# Designing a nanobody against a Hadesarchaea nucleotide-binding protein

The surface that the binder covers is built from helices, neighbouring strands and loops, and it mixes nonpolar side chains with charged ones. It belongs to a nucleotide-binding protein from a Hadesarchaea archaeon, and the sequence shown may be one domain of that protein. All structures and binding effects described here come from computation, and none is measured in a laboratory.

Target sequence: MASLSNKRKIEVVADTSFLMIPGMYGVNIIDELERVTEGKFVLLVPTAVVGELERIAEKKSAKERAAARIALEIVKKWGKVIKADGPADEVIIKLAAKRAVGTGDRGLRKKLRRMGIPTIFLRQRNHLEVEGYMEG

Starting nanobody: QVQLQESGGGLVQAGGSLRLSCKASGITFSRNVMTWYRQAPGKERELVALILPRGTIYTVDSVKGRFTISRDNVQNTVYLEMNNLKPEDTAVYYCNAQDGDTYREYWGQGTQVTVSS

Structure prediction before any mutation:
């Protein structure tokens, strides 16, 4: 009866710093997410994070603007955008129940670790690593 | 059909304590993230504390150590214990529920907390 089993996708809530990784460091976060989740994930992107990316795409250094535009294309192609407005770290925390969080922000990672929420982050500027336990 | 009913607000002297309650109906309470927000006159609504379905909490720095959120999944109620109250805590306090599966949000009507100096 193994055919009745549905493996649940790992839901990954992404903040701005995570989505900026491909443009800032040249790391393909979609490939890396596939590797660390063993093939199946849903990339959740709150509207608060989309808004931050849009502001970066207009007002930051040339490198950051380009990275934000790449991030927005990743959201368009791979992201499930969900309506969640307000300060981005509050939005991320509210969405984190039974999920993993992709973030490069050290402060947010510390809060999430204290809450027992697994995080996915860039290590050595070349790969993603998981801190904590992800249930799939 | 969803209802969130706050209670426990009122007038209190600085240094005092209050306990807010929010009773929920019409939702699958055990699946919801429960959050207390507050809004002072002329200011934007701000998050105060939240509690995840499994009981993990987050509290903003300005009230950390003074306010404690908790939940009772049998009574479908979330609480905010507020100690060592200050005049700057004066606000309307709102209960918020967000469903973990559908992301839908629900809001209570609010309860006034006034802290006199």
């Amino acid at each position: 009866m193994a055919s009745l089993s549905n493996k649940r996708k790992i839901e990954v809530v992404a903040d701005t710093s995570f989505l900026m990784i491909p443009g800032m460091y040249g790391v393909n976060i979609i490939d890396e997410l596939e590797r660390v989740t063993e093939g199946k994930f849903v990339l959740l992107v709150p509207t608060a994070v989309v808004g931050e990316l849009e502001r970066i795409a207009e007002k930051k250094s040339a490198k950051e603007r380009a990275a934000a535009r790449i991030a927005l294309e990743i959201v368009k192609k791979w992201g499930k955008v969900i309506k969640a407005d307000g300060p981005a770290d509050e939005v991320i925390i509210k969405l984190a129940a039974k999920r993993a969080v992709g973030t490069g922000d050290r402060g947010l990672r510390k809060k999430l670790r204290r809450m027992g929420i697994p995080t996915i982050f860039l290590r050595q500027r070349n790969h993603l690593e998981v801190e904590g336990y992800m249930e799939g | 059909q969803v209802q969130l009913q706050e209670s426990g607000g009122g007038l209190v002297q600085a240094g005092g304590s209050l306990r807010l309650s929010c009773k929920a109906s019409g939702i699958t309470f055990s699946r919801n993230v429960m959050t207390w927000y507050r809004q002072a006159p002329g200011k934007e609504r701000e998050l105060v504390a939240l509690i995840l379905p499994r009981g993990t909490i987050y509290t903003v720095d300005s009230v950390k150590g003074r306010f404690t959120i908790s939940r009772d999944n049998v009574q479908n109620t979330v609480y905010l214990e507020m100690n060592n109250l200050k005049p700057e805590d004066t606000a309307v306090y709102y209960c918020n529920a967000q469903d973990g599966d559908t992301y839908r949000e629900y809001w209570g009507q609010g309860t006034q907390v006034t802290v006199s100096s």

Residues are numbered sequentially along each chain, without an antibody numbering scheme. Mutations are always in the binder, and each is made on the working design, the best one so far. At first this is the starting nanobody, which cannot be placed reliably on the target.

## The binder's CDR3 loop

What does Tyr103Arg do in CDR3? Predicted affinity falls. The mutation trades an aromatic ring for a flexible, positively charged chain, but neither version has a dependable position on the target, so no contact explains the drop.

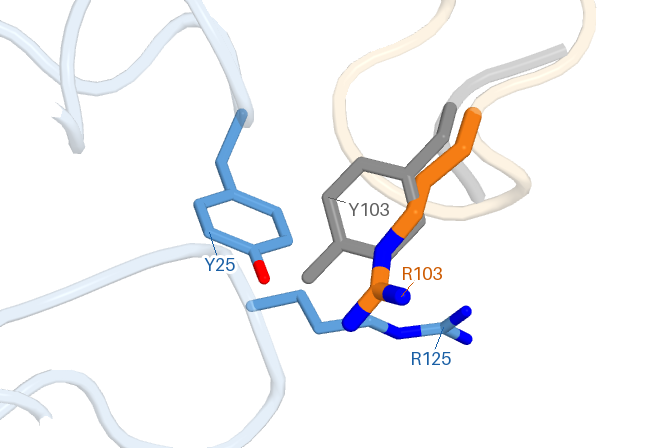
Tyr103Arg with the old binder overlaid on the new pose, showing the old side chain in gray, the new one in orange and target residues Tyr25 and Arg125 in blue. The close-ups each come from a single predicted structure, whose polar contacts are dashed; the text goes by what most predictions agree on, which may be fewer bonds.

How does Tyr103Phe compare with the starting nanobody? It also scores below it. Phenylalanine keeps the ring and lacks only the hydroxyl, but the binding mode is still too uncertain to say whether that group has a partner.

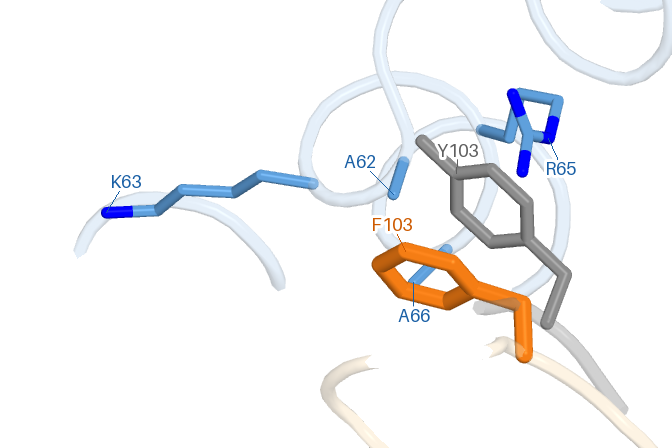
Tyr103Phe with the old binder overlaid on the new pose, near target Ala62, Lys63, Arg65 and Ala66.

What happens with Glu105Ile, further along the loop? The modelled interaction gets weaker. A negative charge gives way to a branched hydrocarbon, with no trustworthy contacts before or after to show why this matters.

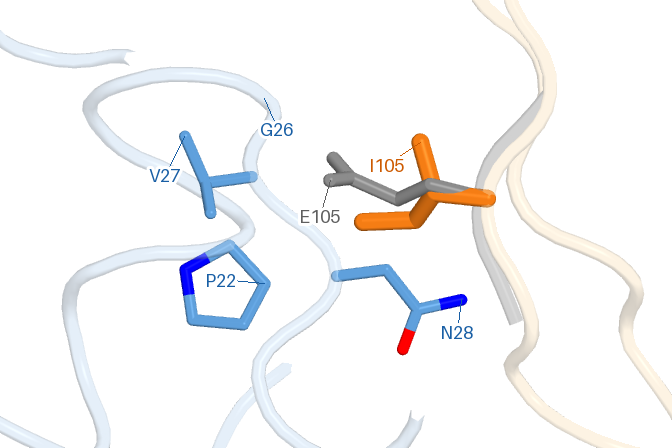
Glu105Ile with the old binder overlaid on the new pose, near target Pro22, Gly26, Val27 and Asn28.

And Asn96Ile, at the base of CDR3? This mutation is computed to be unfavorable. Isoleucine cannot make the side-chain hydrogen bonds of an amide, although the unsettled placement leaves the cause open.

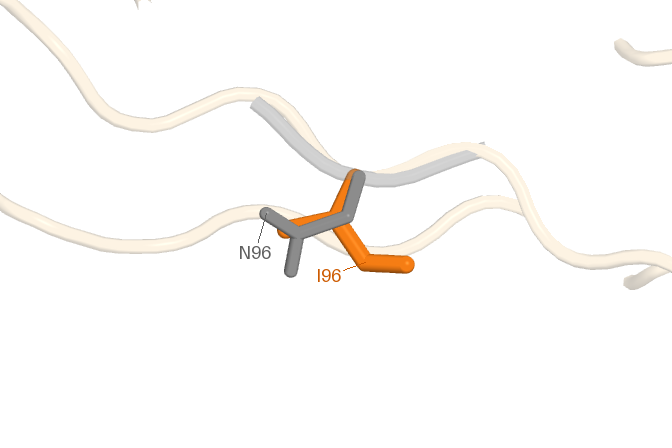
Asn96Ile with the old binder overlaid on the new pose, with no target residue close enough to draw.

## The CDR2 and CDR1 loops

What is the effect of Leu50Asn in CDR2? Predicted affinity falls. A nonpolar side chain becomes a polar one of similar size, again without a reliable complex to interpret. The starting nanobody remains the working design.

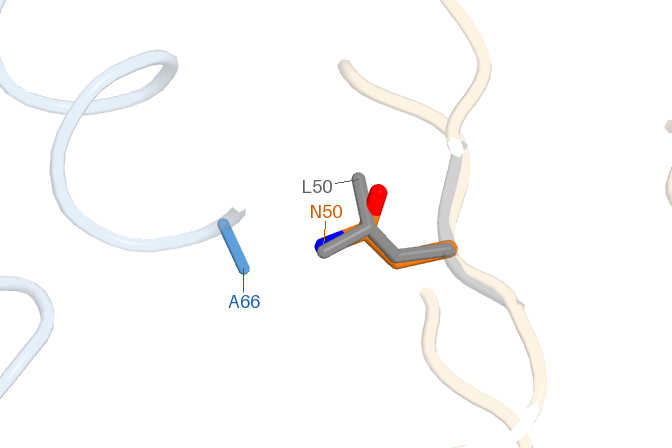
Leu50Asn with the old binder overlaid on the new pose, near target Ala66.

How does Thr28Ile fare in CDR1? It scores above the start and becomes the working design. The binder now has a credible position on the target, yet Ile28 makes no lasting contact there. The benefit may be indirect, perhaps through the shape of the loop, since the contacts do not account for it.

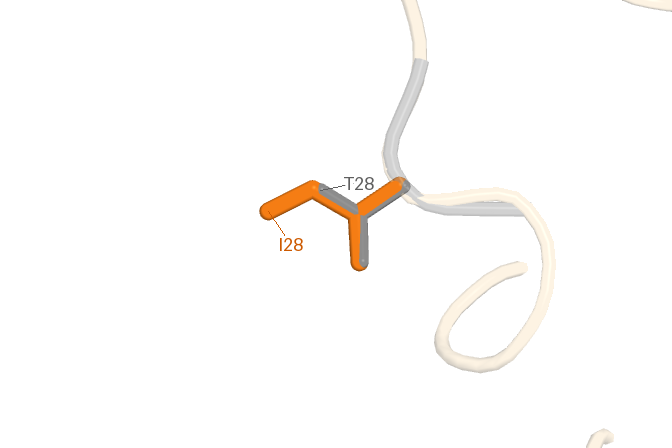
Thr28Ile in close-up, with no target residue close enough to draw.

## Around the target's Lys94

What follows from Thr35Ile, at the end of CDR1? Predicted affinity falls sharply. Thr35 only grazes the target's Lys94, and with isoleucine the binder can no longer be placed with confidence. A larger, wholly nonpolar side chain may crowd the lysine or leave its charge in less polar surroundings.

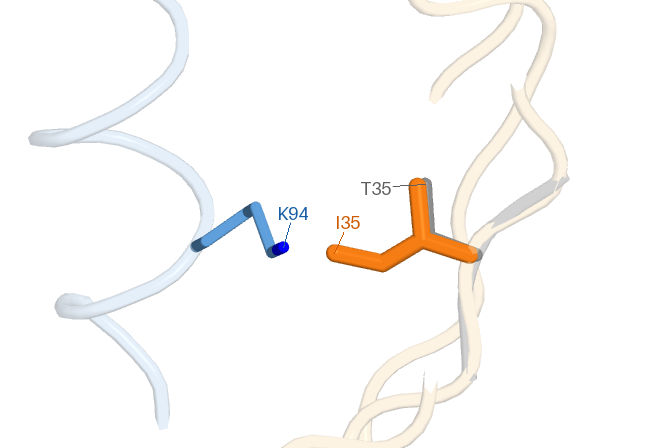
Thr35Ile overlaid on the earlier design's pose, beside target Lys94.

What does Glu105Leu do in CDR3? The modelled interaction gets much weaker. In the working design Glu105 forms a salt bridge with the target's Lys94, whereas the leucine variant has no settled binding mode. Leucine offers nothing to balance the lysine's positive charge, a likely reason that would apply to the earlier isoleucine too.

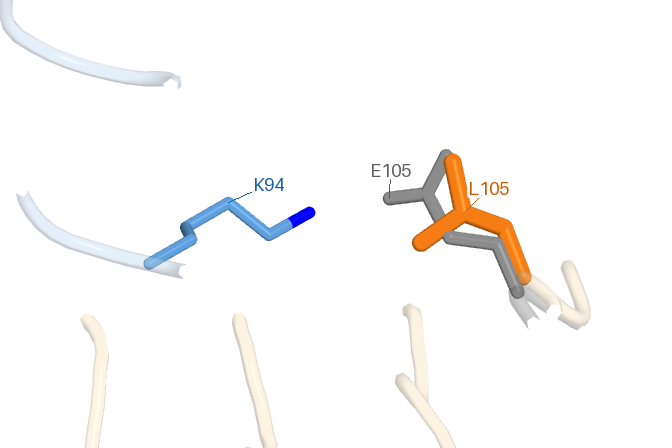
Glu105Leu overlaid on the earlier design's pose, beside target Lys94.

## CDR2 and the target's Ile93, Ala97 and Met115

How does the interface respond to Leu52Phe? The mutation is computed to be strongly unfavorable. Leu52 rests against the target's Ala97, and phenylalanine leaves the whole placement uncertain. Both side chains are nonpolar, so shape is the probable difficulty: a broad, rigid ring may not fit where leucine does.

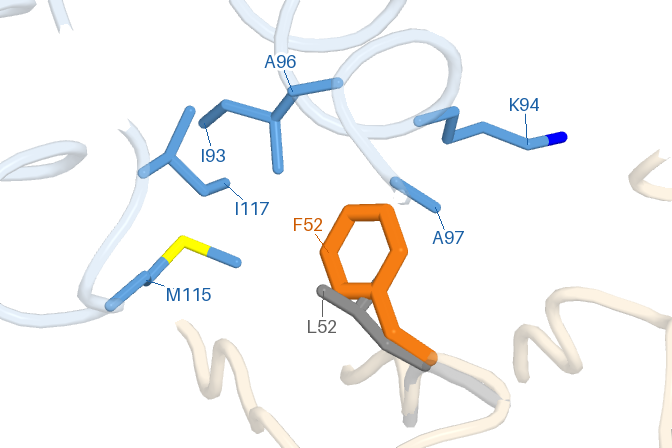
Leu52Phe overlaid on the earlier design's pose, among target Ile93, Lys94, Ala96, Ala97, Met115 and Ile117.

What about Thr56His? This design scores below the working design. Thr56 lies against the target's Met115, while the histidine variant yields no dependable complex. The compact threonine may sit more easily beside the methionine than an imidazole ring can.

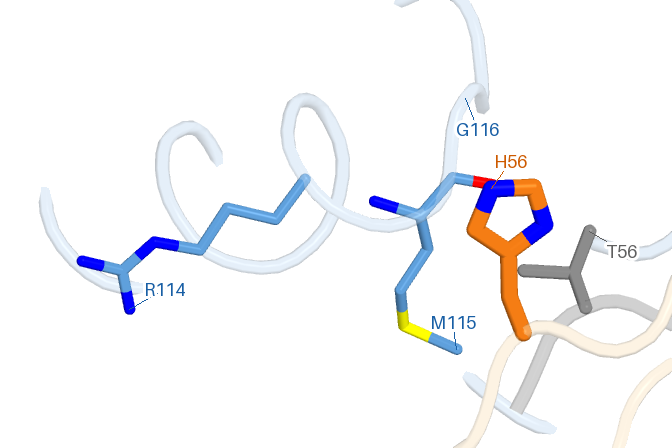
Thr56His beside target Arg114, Met115 and Gly116.

What does Leu50Asn do with Ile28 present? Predicted affinity falls steeply. Leu50 can now be seen packing against the target's Ile93, and asparagine leaves the binder without a clear position. An amide pressed against hydrocarbon gives up water and gains no hydrogen bond in return, which could explain the result in both backgrounds.

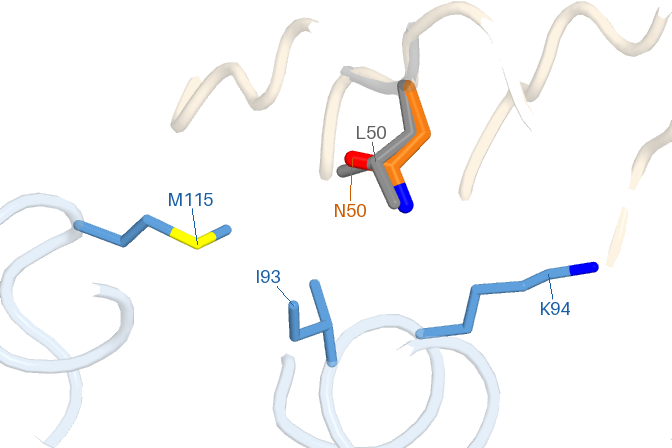
Leu50Asn overlaid on the earlier design's pose, near target Ile93, Lys94 and Met115.

Where does Tyr58Arg leave the design? It scores far below the working design. The Tyr58 ring covers the target's Ile93 and Met115, and no convincing arrangement emerges with arginine. The mutation probably sacrifices that broad nonpolar contact, and it may also bring positive charge too near the target's Lys111 and Arg114.

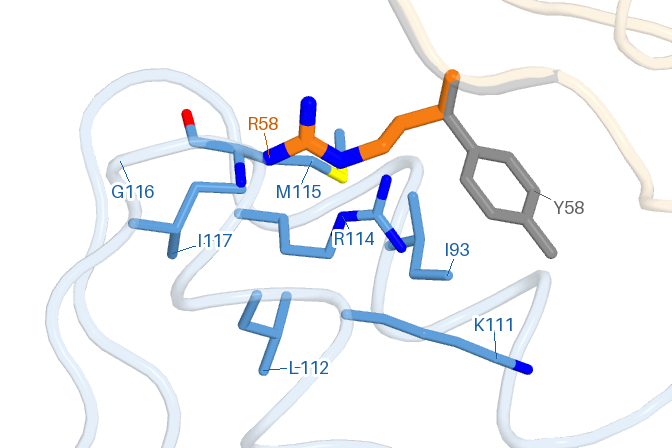
Tyr58Arg overlaid on the earlier design's pose, among target Ile93, Lys111, Leu112, Arg114, Met115, Gly116 and Ile117.

## Charged positions in CDR3 and CDR2

What comes of Glu105Arg? The modelled interaction gets far weaker. The glutamate that pairs with the target's Lys94 is replaced by a residue expected to repel it, and the placement becomes unreliable. Isoleucine, leucine and arginine all lack the negative charge, so its loss is the simplest shared explanation. The working design still carries Thr28Ile alone.

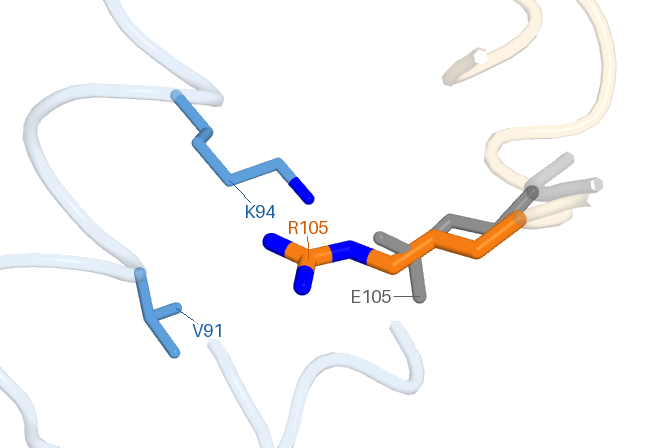
Glu105Arg overlaid on the earlier design's pose, near target Val91 and Lys94.

How does Arg54Ser in CDR2 turn out? Predicted affinity rises, and the mutation joins Thr28Ile in the working design. Arg54 makes only marginal contact with the target's Glu135, and Ser54 has no steady partner, so no new contact explains the gain. Shedding a long, positive side chain might help near a patch rich in lysine and arginine.

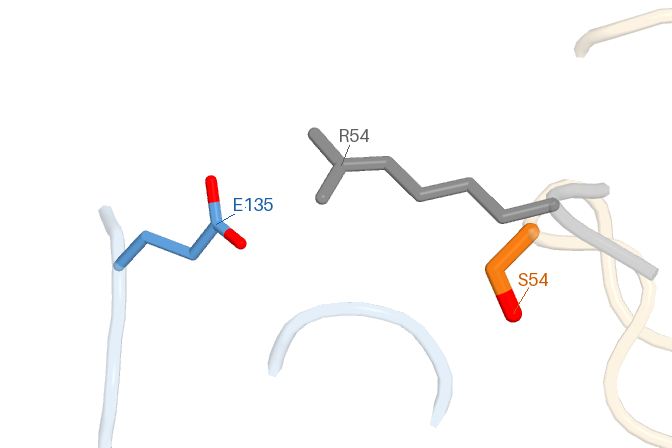
Arg54Ser shown with target Glu135.

## Around the target's Ala97 and Met115

What does Pro53Tyr change in CDR2? The mutation is computed to be unfavorable. Pro53 only brushes the target's Ala97, whereas tyrosine packs against both Ala97 and Lys98, so added contact does not bring a better design. Proline restricts the backbone, and its support for the loop's shape may be worth more than the extra packing.

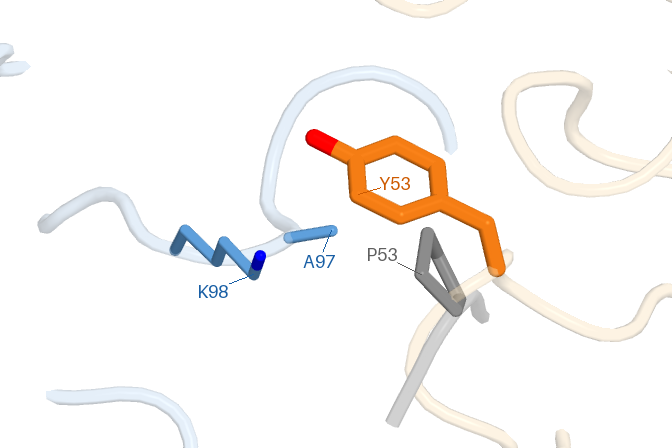
Pro53Tyr beside target Ala97 and Lys98.

What is the result of Gly100Asn in CDR3? Predicted affinity rises sharply, and the working design takes on this mutation as well. Gly100 hydrogen-bonds to the target's Arg99 through its backbone. Asn100 keeps that bond and uses its side chain to bond with Arg99 and with the backbone of the target's Ala97.

An amide can both donate and accept hydrogen bonds, which plausibly suits a loop offering exposed backbone and an arginine. The interface also shifts elsewhere: the binder's Tyr58 gains packing against the target's Lys111, while its Tyr103 loses packing against Arg99. The predicted gain may include this adjustment.

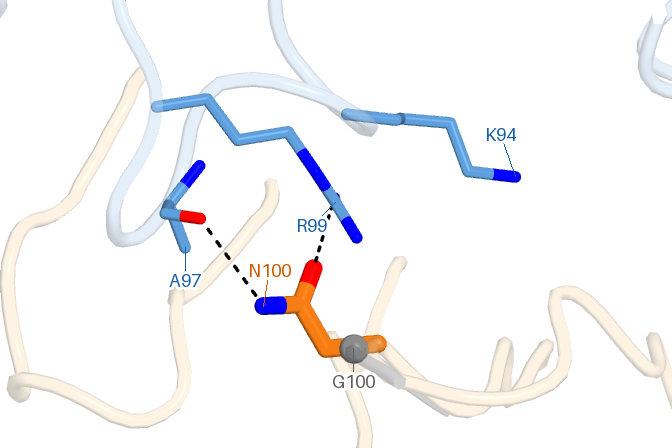
Gly100Asn near target Lys94, Ala97 and Arg99.

How does Thr56His fare alongside Ser54 and Asn100? The modelled interaction again gets weaker, and threonine stays. This time the complex is well defined: histidine keeps the packing against the target's Met115 and adds a hydrogen bond to its backbone. These contacts do not explain the loss, though the cost of accommodating a larger polar ring would fit both results.

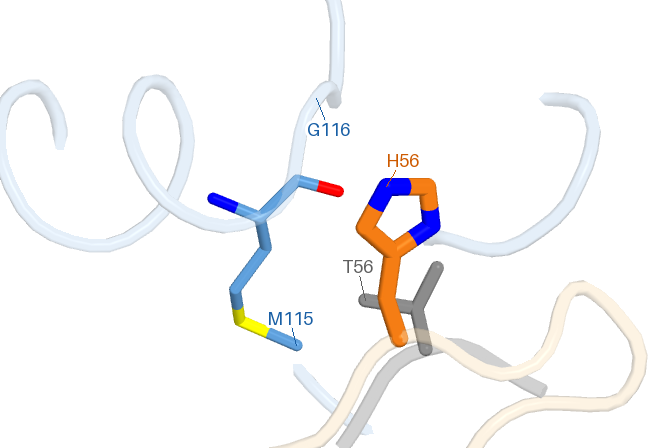
Thr56His beside target Met115 and Gly116.

## The complete interface

The best design is Thr28Ile/Arg54Ser/Gly100Asn. It scores far above the starting nanobody, and its interface is predicted with confidence.

Final nanobody: QVQLQESGGGLVQAGGSLRLSCKASGIIFSRNVMTWYRQAPGKERELVALILPSGTIYTVDSVKGRFTISRDNVQNTVYLEMNNLKPEDTAVYYCNAQDNDTYREYWGQGTQVTVSS

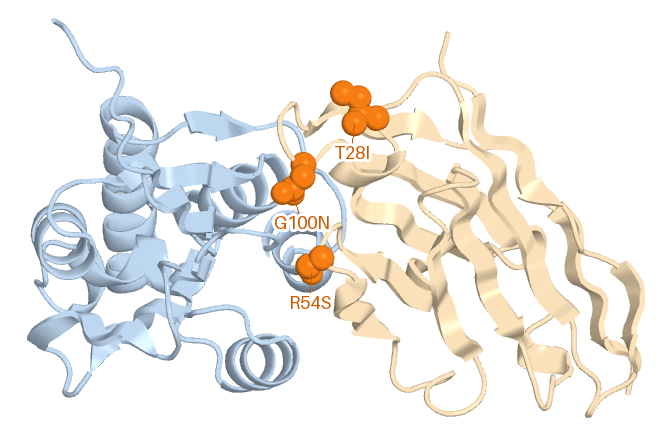
The whole final complex, with the target in pale blue, the binder in pale orange and the side chains that differ from the start as orange spheres.

The predictions favor a binder that surrounds the target's Lys94 with suitable partners. Glu105 supplies the negative charge, Asn96 and the framework residue Tyr37 supply hydrogen bonds, and Gln98 packs alongside. Nonpolar replacements at binder positions 35, 96 and 105 are disfavored, as is a positive charge at 105.

On the target's nonpolar patch, the models prefer close-fitting side chains: Leu50 on Ile93, Leu52 on Ala97, compact Thr56 on Met115, and aromatic Tyr58 across Ile93, Lys111 and Met115. Asparagine at 50, arginine at 58 and rings at 52 or 56 all lower predicted affinity.

At the target's Ala97 and Arg99 loop, the predictions favor a small amide at binder position 100 that can reach both backbone and side chain. Elsewhere, the binder's Tyr103 packs against the target's Ile82 and Leu95, and its Leu47 against Glu90. The binder's Lys64 sits near the target's Arg114, a possible repulsion that remains untested.

Around these contacts, the computed preference is for Ile28 and Ser54, which have no steady target partner, and for keeping Pro53. Overall, the predictions favor an acid and polar groups at the target's Lys94, an amide at its Arg99 and snug nonpolar packing over its Ile93 and Met115, while avoiding extra bulk or positive charge in CDR2.